Fitting a nanobody to an FeS cluster biogenesis protein

This site asks a binder to handle several kinds of chemistry at once. Strands offer greasy methionines mixed with polar side chains, a neighbouring helix carries negatively charged glutamates, and loops present backbone groups for hydrogen bonding. Covering any polar group costs it contact with water, so a binder has to give something in return.

The target is an FeS cluster biogenesis domain-containing protein from Paenibacillus, possibly a single domain of it: MMIQLTEAAEQKLKGKLSNSPGVIRLIHDSEGCGCVMSAVPGLEIIEQPGENDVALDTKASYPIYMSRNHEVFFEEALMLDLNSSGLHFRLSSTGQTYSTNVKLVDRRLKA

The starting nanobody is: QVQLQESGGGLVQPGGSLRLSCAASGTVSSLKDMGWYRQAPGKERELVASIFSRGSTLYAESVEGRFTISRDNVKNTLYLQMNSLKPEDTAMYYCRDYDRGSWGQGTQVTVSS

This is the structural model for those sequences.
């Protein structure tokens, strides 16, 4: 399973990583805001991959993971870019668009 | 602003070949993340192929092995070589610049005997 990022999406996501250690995880978010009716793709920033996380094949300058349990919800070849406004992440495959407004949640932040 | 102009479409018999071109003009120094999309009558626009600034490519499963995306950054032109064309490849083909969100106006490809 692979994911390719446009330069604009890669730069925007790298900016969210900032100075702190962290990795990107693509998820099938069934617990997100407004998602009680259906699951949507999401992006997380986590401190380190868990035991059940697998690395996606990518040429991005940082690793991107996915939970093994979520692989069934995605096709093999994925693309992450920005929507037409440049404000939101868009996730698609070669066969469909999953979302034009993929939420990014930084799980590293603690009070 | 970037302007995209597709060309090279036309009528072709099943099994034939076409090469589409997408010339970029305006305030553009090089092509980066680009793609080809197509839209058949009554259907949504779908991805055909993408090429990324880091050199990778993606193809729709229906065209993999038959179509080849490439770019020429000297000419600021994106290409789609389409071989072994089928009637289901009939569509309006659009070029897209992902980083700028720009679309071309399209070129018609018709595969019919």
């Amino acid at each position: 399973m692979m994911i390719q990022l446009t330069e604009a999406a890669e730069q925007k996501l790298k900016g969210k990583l900032s100075n702190s250690p962290g990795v990107i995880r693509l998820i099938h978010d069934s617990e997100g805001c407004g998602c009680v009716m259906s699951a949507v793709p999401g992006l997380e920033i986590i401190e380190q991959p868990g035991e059940n996380d697998v690395a996606l094949d990518t040429k991005a300058s940082y690793p991107i993971y996915m939970s093994r349990n979520h692989e069934v919800f995605f096709e093999e070849a994925l693309m992450l870019d920005l929507n037409s406004s440049g404000l939101h992440f868009r996730l698609s495959s070669t066969g469909q668009t999953y979302s034009t407004n993929v939420k990014l949640v930084d799980r590293r932040l603690k009070a | 602003q970037v302007q995209l102009q597709e060309s090279g479409g036309g009528l072709v018999q099943p099994g034939g070949s076409l090469r589409l071109s997408c010339a970029a003009s305006g305030t553009v120094s090089s092509l980066k993340d680009m793609g080809w999309y197509r839209q058949a009558p009554g259907k949504e626009r779908e991805l055909v192929a993408s090429i990324f600034s880091r050199g990778s490519t993606l193809y729709a499963e229906s065209v993999e092995g038959r179509f080849t995306i490439s770019r020429d950054n000297v000419k600021n032109t994106l290409y789609l070589q389409m071989n072994s064309l089928k009637p289901e490849d009939t569509a309006m083909y659009y070029c897209r610049d992902y980083d700028r969100g720009s679309w071309g106006q399209g070129t018609q490809v018709t595969v019919s005997s």

Every structure and outcome here comes from computation, and no affinity has been measured. Residues are numbered sequentially along each chain, without an antibody numbering scheme. Each mutant is made from the running best and compared with it, beginning with the starting nanobody.

1. How does predicted affinity respond to R54Y? The binder's R54, in CDR2, forms a salt bridge with target E10, hydrogen-bonds to the K59 backbone and lies against K59 and S61. Predicted affinity falls sharply. The mutant has no reliable docked pose, so its contacts are unknown, but a stiff, bulky ring may fit poorly where a flexible arginine can bend.

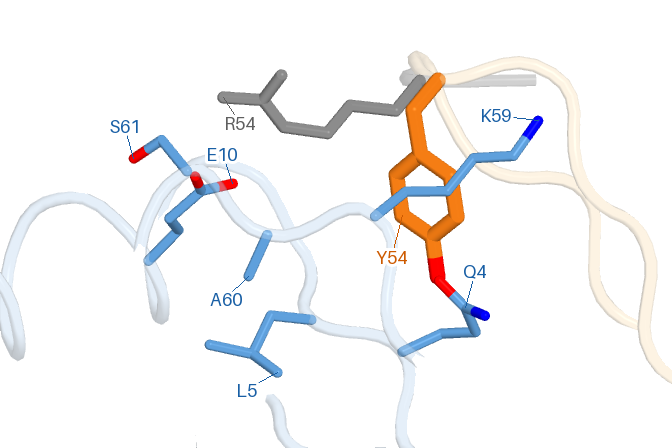
R54Y laid onto the earlier pose near target E10, K59 and S61, with the old side chain gray, the new one orange and target residues blue. The close-ups each come from a single predicted structure, whose polar contacts are dashed; the text counts only contacts that most of the models share.

2. Does D33Q weaken predicted binding? In CDR1, D33 rests on target T6 and hydrogen-bonds to the backbone of E7. Yes, severely, and the model cannot place the binder with confidence. Glutamine is longer and neutral, so it probably cannot reproduce the way a short carboxylate accepts a hydrogen bond from the backbone.

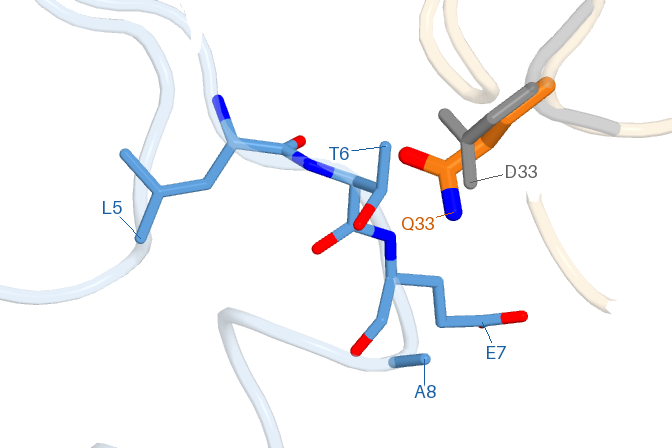
D33Q overlaid on the earlier pose, beside target T6 and E7.

3. Would ordering F52L give a better predicted binder? The ring of F52, in CDR2, covers target Q4, L5, T6 and M79. No, a far worse one, with no dependable pose. Leucine is also hydrophobic, but it likely lacks the broad, flat face needed to span these strand residues.

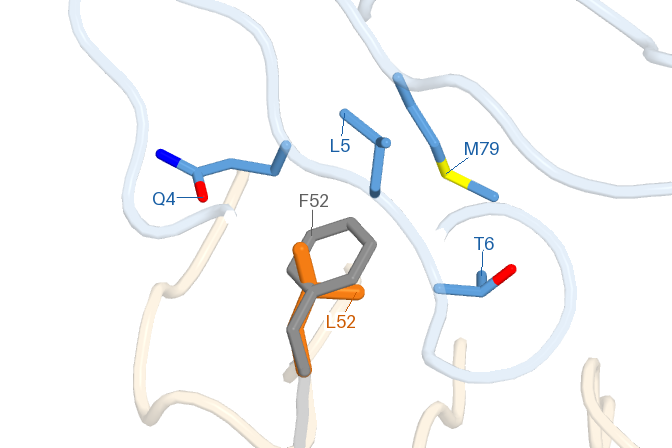
F52L set onto the earlier pose, facing target Q4, L5, T6 and M79.

4. What happens to predicted affinity with S56A? The binder's S56, in CDR2, touches target Q4 and hydrogen-bonds to it. Predicted affinity rises, and this mutant becomes the running best. A56 sits against both Q4 and K59, while the serine's hydrogen bond disappears, as does the one from binder R54 to the K59 backbone. A methyl group may nestle against the carbon portions of these side chains without the cost of burying a hydroxyl.

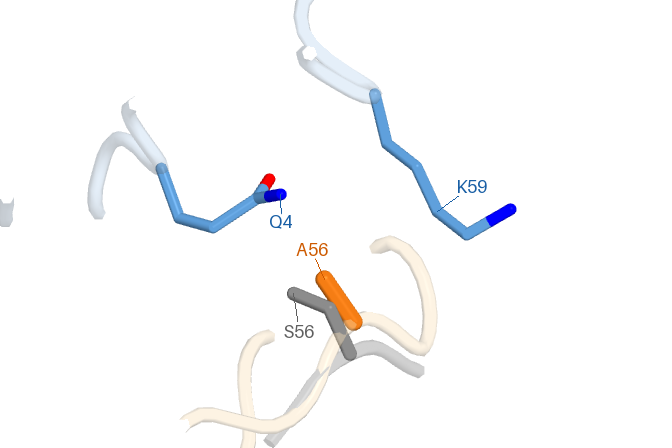
S56A with target Q4 and K59.

5. Is S53R expected to weaken binding? S53, in CDR2, only grazes target E7. Yes, greatly, and no convincing complex emerges. An arginine near a glutamate looks attractive on charge alone, and the serine's faint contact does not explain the loss. The larger side chain may crowd the interface or distort its own loop.

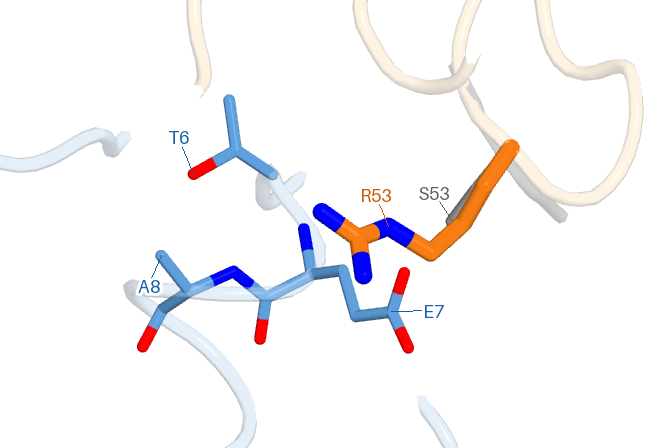
S53R superimposed on the earlier pose, near target T6, E7 and A8.

6. Would L58Y be a better binder to order, going by the prediction? L58, in CDR2, lies against target M2 and Q4. No, a much worse one, whose position on the target is uncertain. Tyrosine's longer ring and polar tip may be hard to accommodate where leucine meets the methionine.

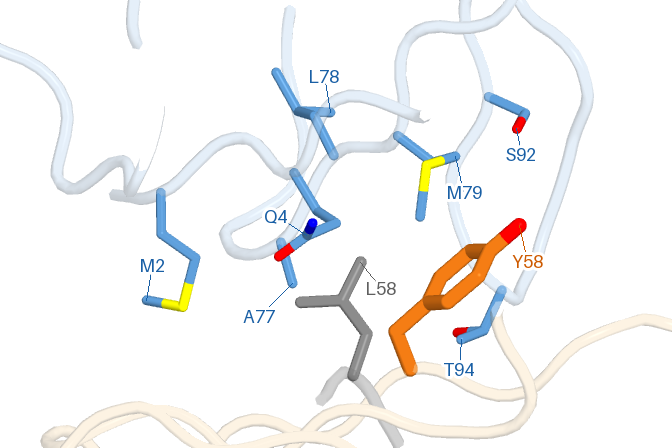
L58Y with target M2, Q4 and M79.

7. Which way does D33R move predicted affinity? Besides touching target T6 and bonding to the E7 backbone, D33 sits close to the like charge of E7 in the running best. Predicted affinity drops steeply, leaving no trustworthy pose. Reversing the charge could relieve repulsion, but arginine's side chain cannot accept the backbone hydrogen bond, which seems to matter more.

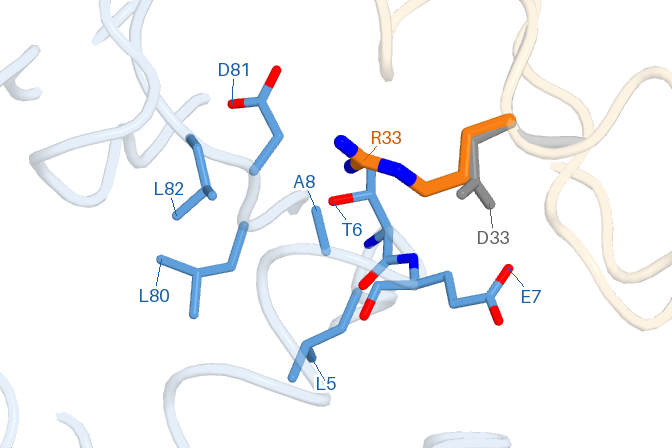
D33R laid onto the earlier pose, near target T6, E7 and D81.

8. Does D33A weaken modelled binding? This change trims to a methyl group the aspartate that meets target T6 and the E7 backbone. Yes, by a wide margin, and the docking is again unreliable. Since a small side chain fares as badly as the longer ones, crowding alone is an unlikely explanation. The carboxylate itself appears to be needed.

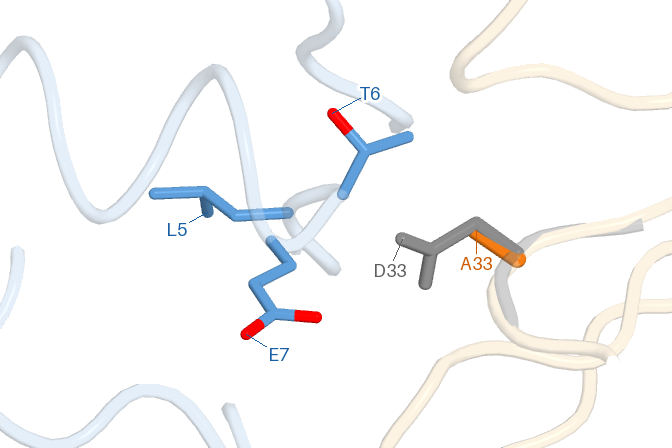
D33A overlaid on the earlier pose, beside target L5, T6 and E7.

9. Would ordering K32L with L58Y give a better predicted binder? K32, in CDR1, leans on target E7 and forms a salt bridge with it, while L58 contacts M2 and Q4. No, a far worse one, without a credible pose. Leucine cannot keep the salt bridge, but L58Y is already very damaging alone, so this mutant cannot tell us how much K32 matters.

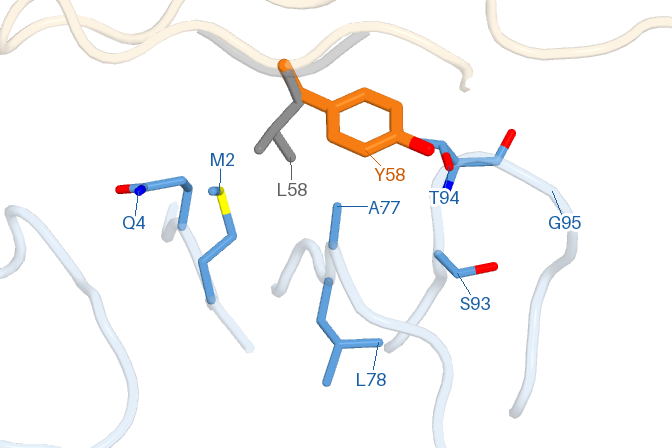
L58Y from the double mutant, set onto the earlier pose near target M2, Q4 and T94.

10. How does predicted affinity change with F52V? Valine replaces the binder's ring over target Q4, L5, T6 and M79. It falls a long way, and the model finds no placement it can trust. Valine is smaller even than leucine and probably leaves much of this patch uncovered.

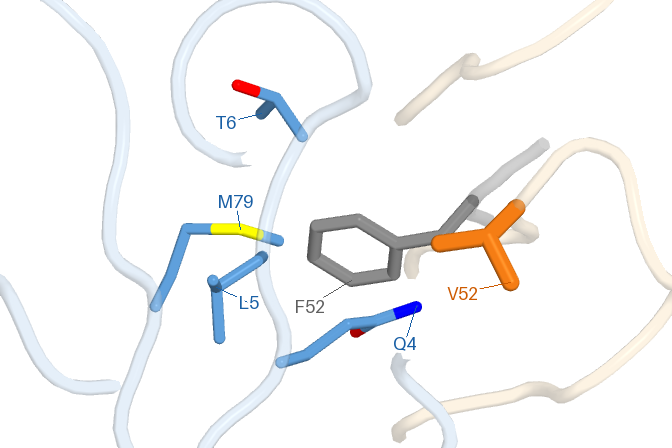
F52V with target Q4, L5, T6 and M79.

11. Do D33G and S50N together weaken predicted binding? D33 holds the target's E7 backbone and touches T6, whereas S50, in CDR2, just brushes M79. Yes, heavily, with no well-defined complex. Losing the aspartate could be enough, judging by the earlier changes there, so the effect of N50 remains unknown.

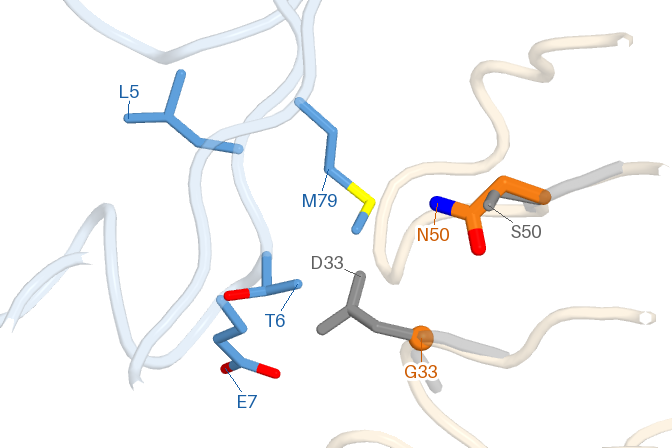
D33G and S50N superimposed on the earlier pose, near target T6, E7 and M79.

12. Is F52L predicted to be worth ordering now that the running best carries A56? F52 still spans target Q4, L5, T6 and M79. No, it is again a far worse binder in the model, with an uncertain pose. The nearby alanine apparently does not make up for the missing ring.

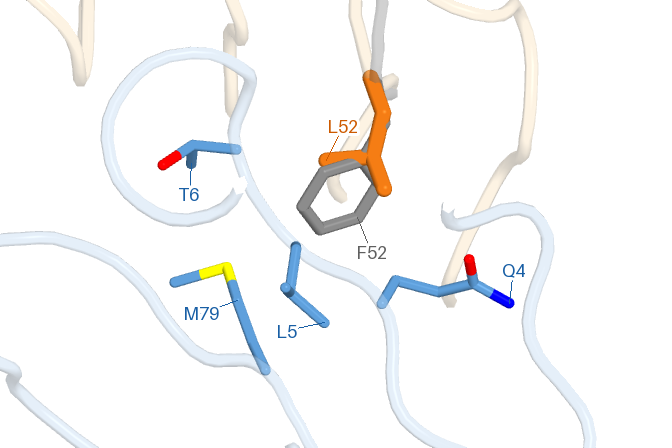
F52L laid onto the earlier pose, over target Q4, L5, T6 and M79.

13. What does F52P do to predicted affinity? Proline takes the place of the phenylalanine that rests on target Q4, L5, T6 and M79. Predicted affinity plunges, and no reliable pose remains. Like leucine and valine, proline offers no aromatic face, and its constrained backbone may also reshape CDR2.

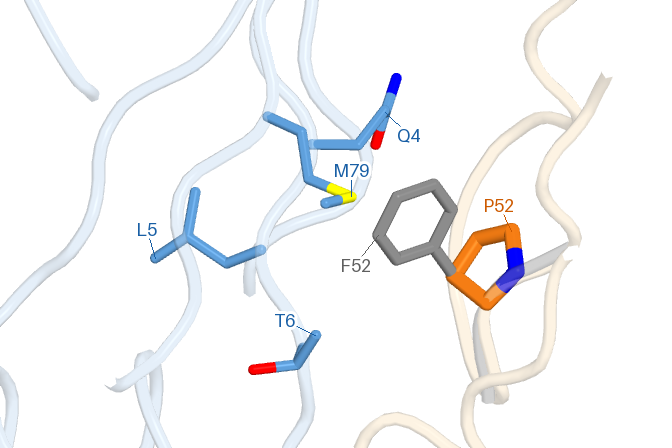
F52P overlaid on the earlier pose, facing target Q4, L5, T6 and M79.

14. Does R54N weaken predicted binding? In the running best, R54 forms a salt bridge with target E10 and lies against E10, K59 and S61. No, it strengthens it, and N54 joins A56 in the new running best. The arginine's contacts are gone, but N54 restores a hydrogen bond to the K59 backbone, and binder D33 is no longer close to the charge of E7. A compact amide may make this bond with less loss of freedom than arginine, and without tyrosine's bulk.

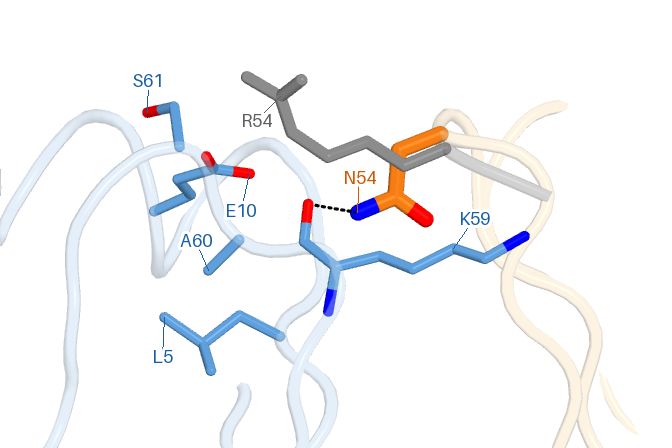
R54N with target E10, K59 and S61.

15. Would ordering S50A with G101H give a better predicted binder? S50 has only a faint contact with target M79, and G101, in CDR3, has no consistent contact at all. Yes, a better one, and both changes are carried forward. A50 makes no lasting contact, while H101 hydrogen-bonds to the target's N83 backbone and rests on N83 and S84. Binder R96 is no longer near the like charge of target R90, though D33 is again near that of E7. The new grip on the loop is a plausible source of the gain, but neither change is tested alone.

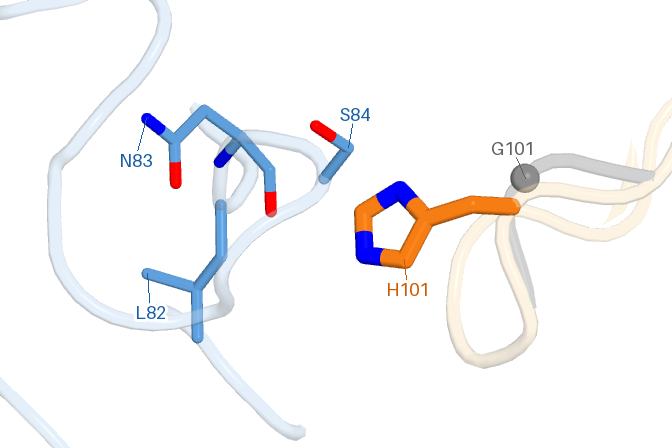
G101H with target L82, N83 and S84.

16. How does predicted affinity respond to D33Y with H101S? D33 meets target T6 and the E7 backbone, and H101 engages N83 and S84. It falls drastically, and the binder cannot be docked with confidence. The mutant replaces two residues that bond to target backbone. Given the other results at position 33, the cost of H101S cannot be separated out.

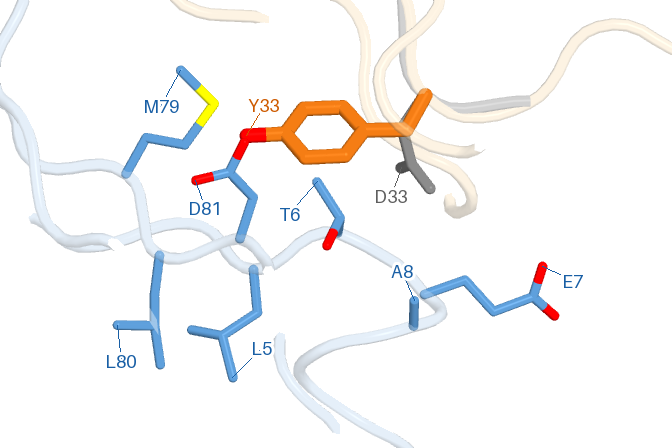
D33Y from the double mutant, set onto the earlier pose near target T6, E7 and M79.

17. Does D99N weaken predicted binding? D99, in CDR3, puts a negative charge near target E7. No, binding looks about the same in the model, and the running best keeps D99. N99 grazes A8, binder D33 is no longer close to the charge of E7, and H101 stops packing against N83. Either the repulsion is minor or its relief is offset by the lost packing.

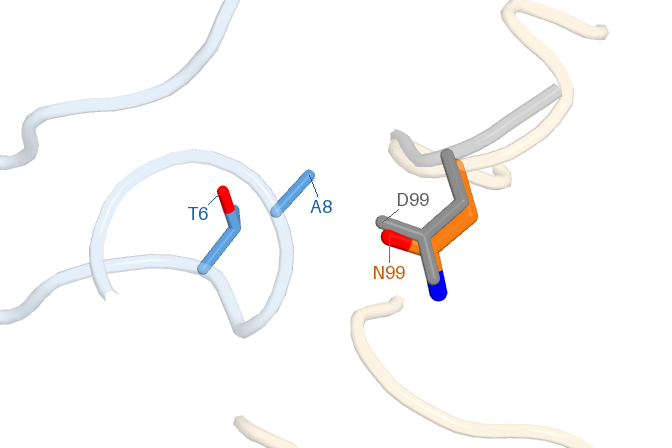
D99N with target T6 and A8.

The best design overall is mutant 15, which carries S50A, R54N, S56A and G101H. It is predicted to bind far better than the starting nanobody, and its modelled interface is confident.

Its sequence is: QVQLQESGGGLVQPGGSLRLSCAASGTVSSLKDMGWYRQAPGKERELVAAIFSNGATLYAESVEGRFTISRDNVKNTLYLQMNSLKPEDTAMYYCRDYDRHSWGQGTQVTVSS

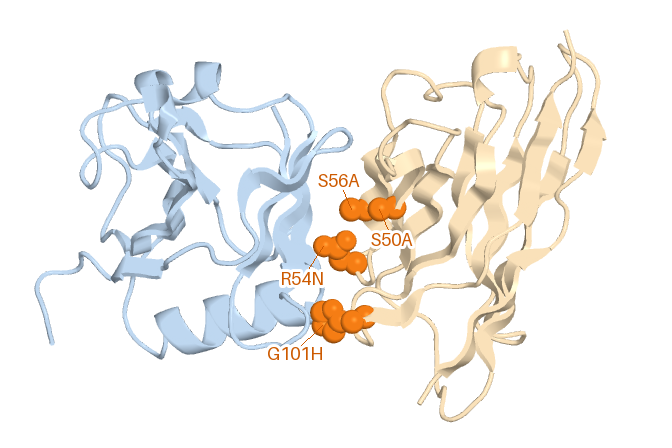
The whole final complex, with the target pale blue, the binder pale orange and the side chains that differ from the start shown as orange spheres.

The predictions favor a binder built around F52 and D33. Position 52 appears to need a broad aromatic face over target Q4, L5, T6 and M79, and position 33 a short carboxylate at the E7 backbone, even with a like charge nearby. Around these, the models favor a compact amide at 54 for the K59 backbone, a small nonpolar side chain at 56 against Q4 and K59, and leucine over tyrosine at 58 against M2, Q4 and M79.

Histidine at 101 extends the interface to the target's N83 and S84 loop, although its benefit is seen only together with A50. The binder's K32 pairs with E7, Y98 lies on T6 and M79, and framework L47 touches T94 and shares a backbone hydrogen bond with it, but none of these three is tested alone.

The predictions argue against replacing D33, shrinking F52, or placing arginine at 53 or tyrosine at 54 or 58. Charge matching alone is a poor guide here, since the salt bridge to E10 is dispensable in the models and neutralizing D99 makes little difference. What they favor is close-fitting packing combined with hydrogen bonds to the target's backbone.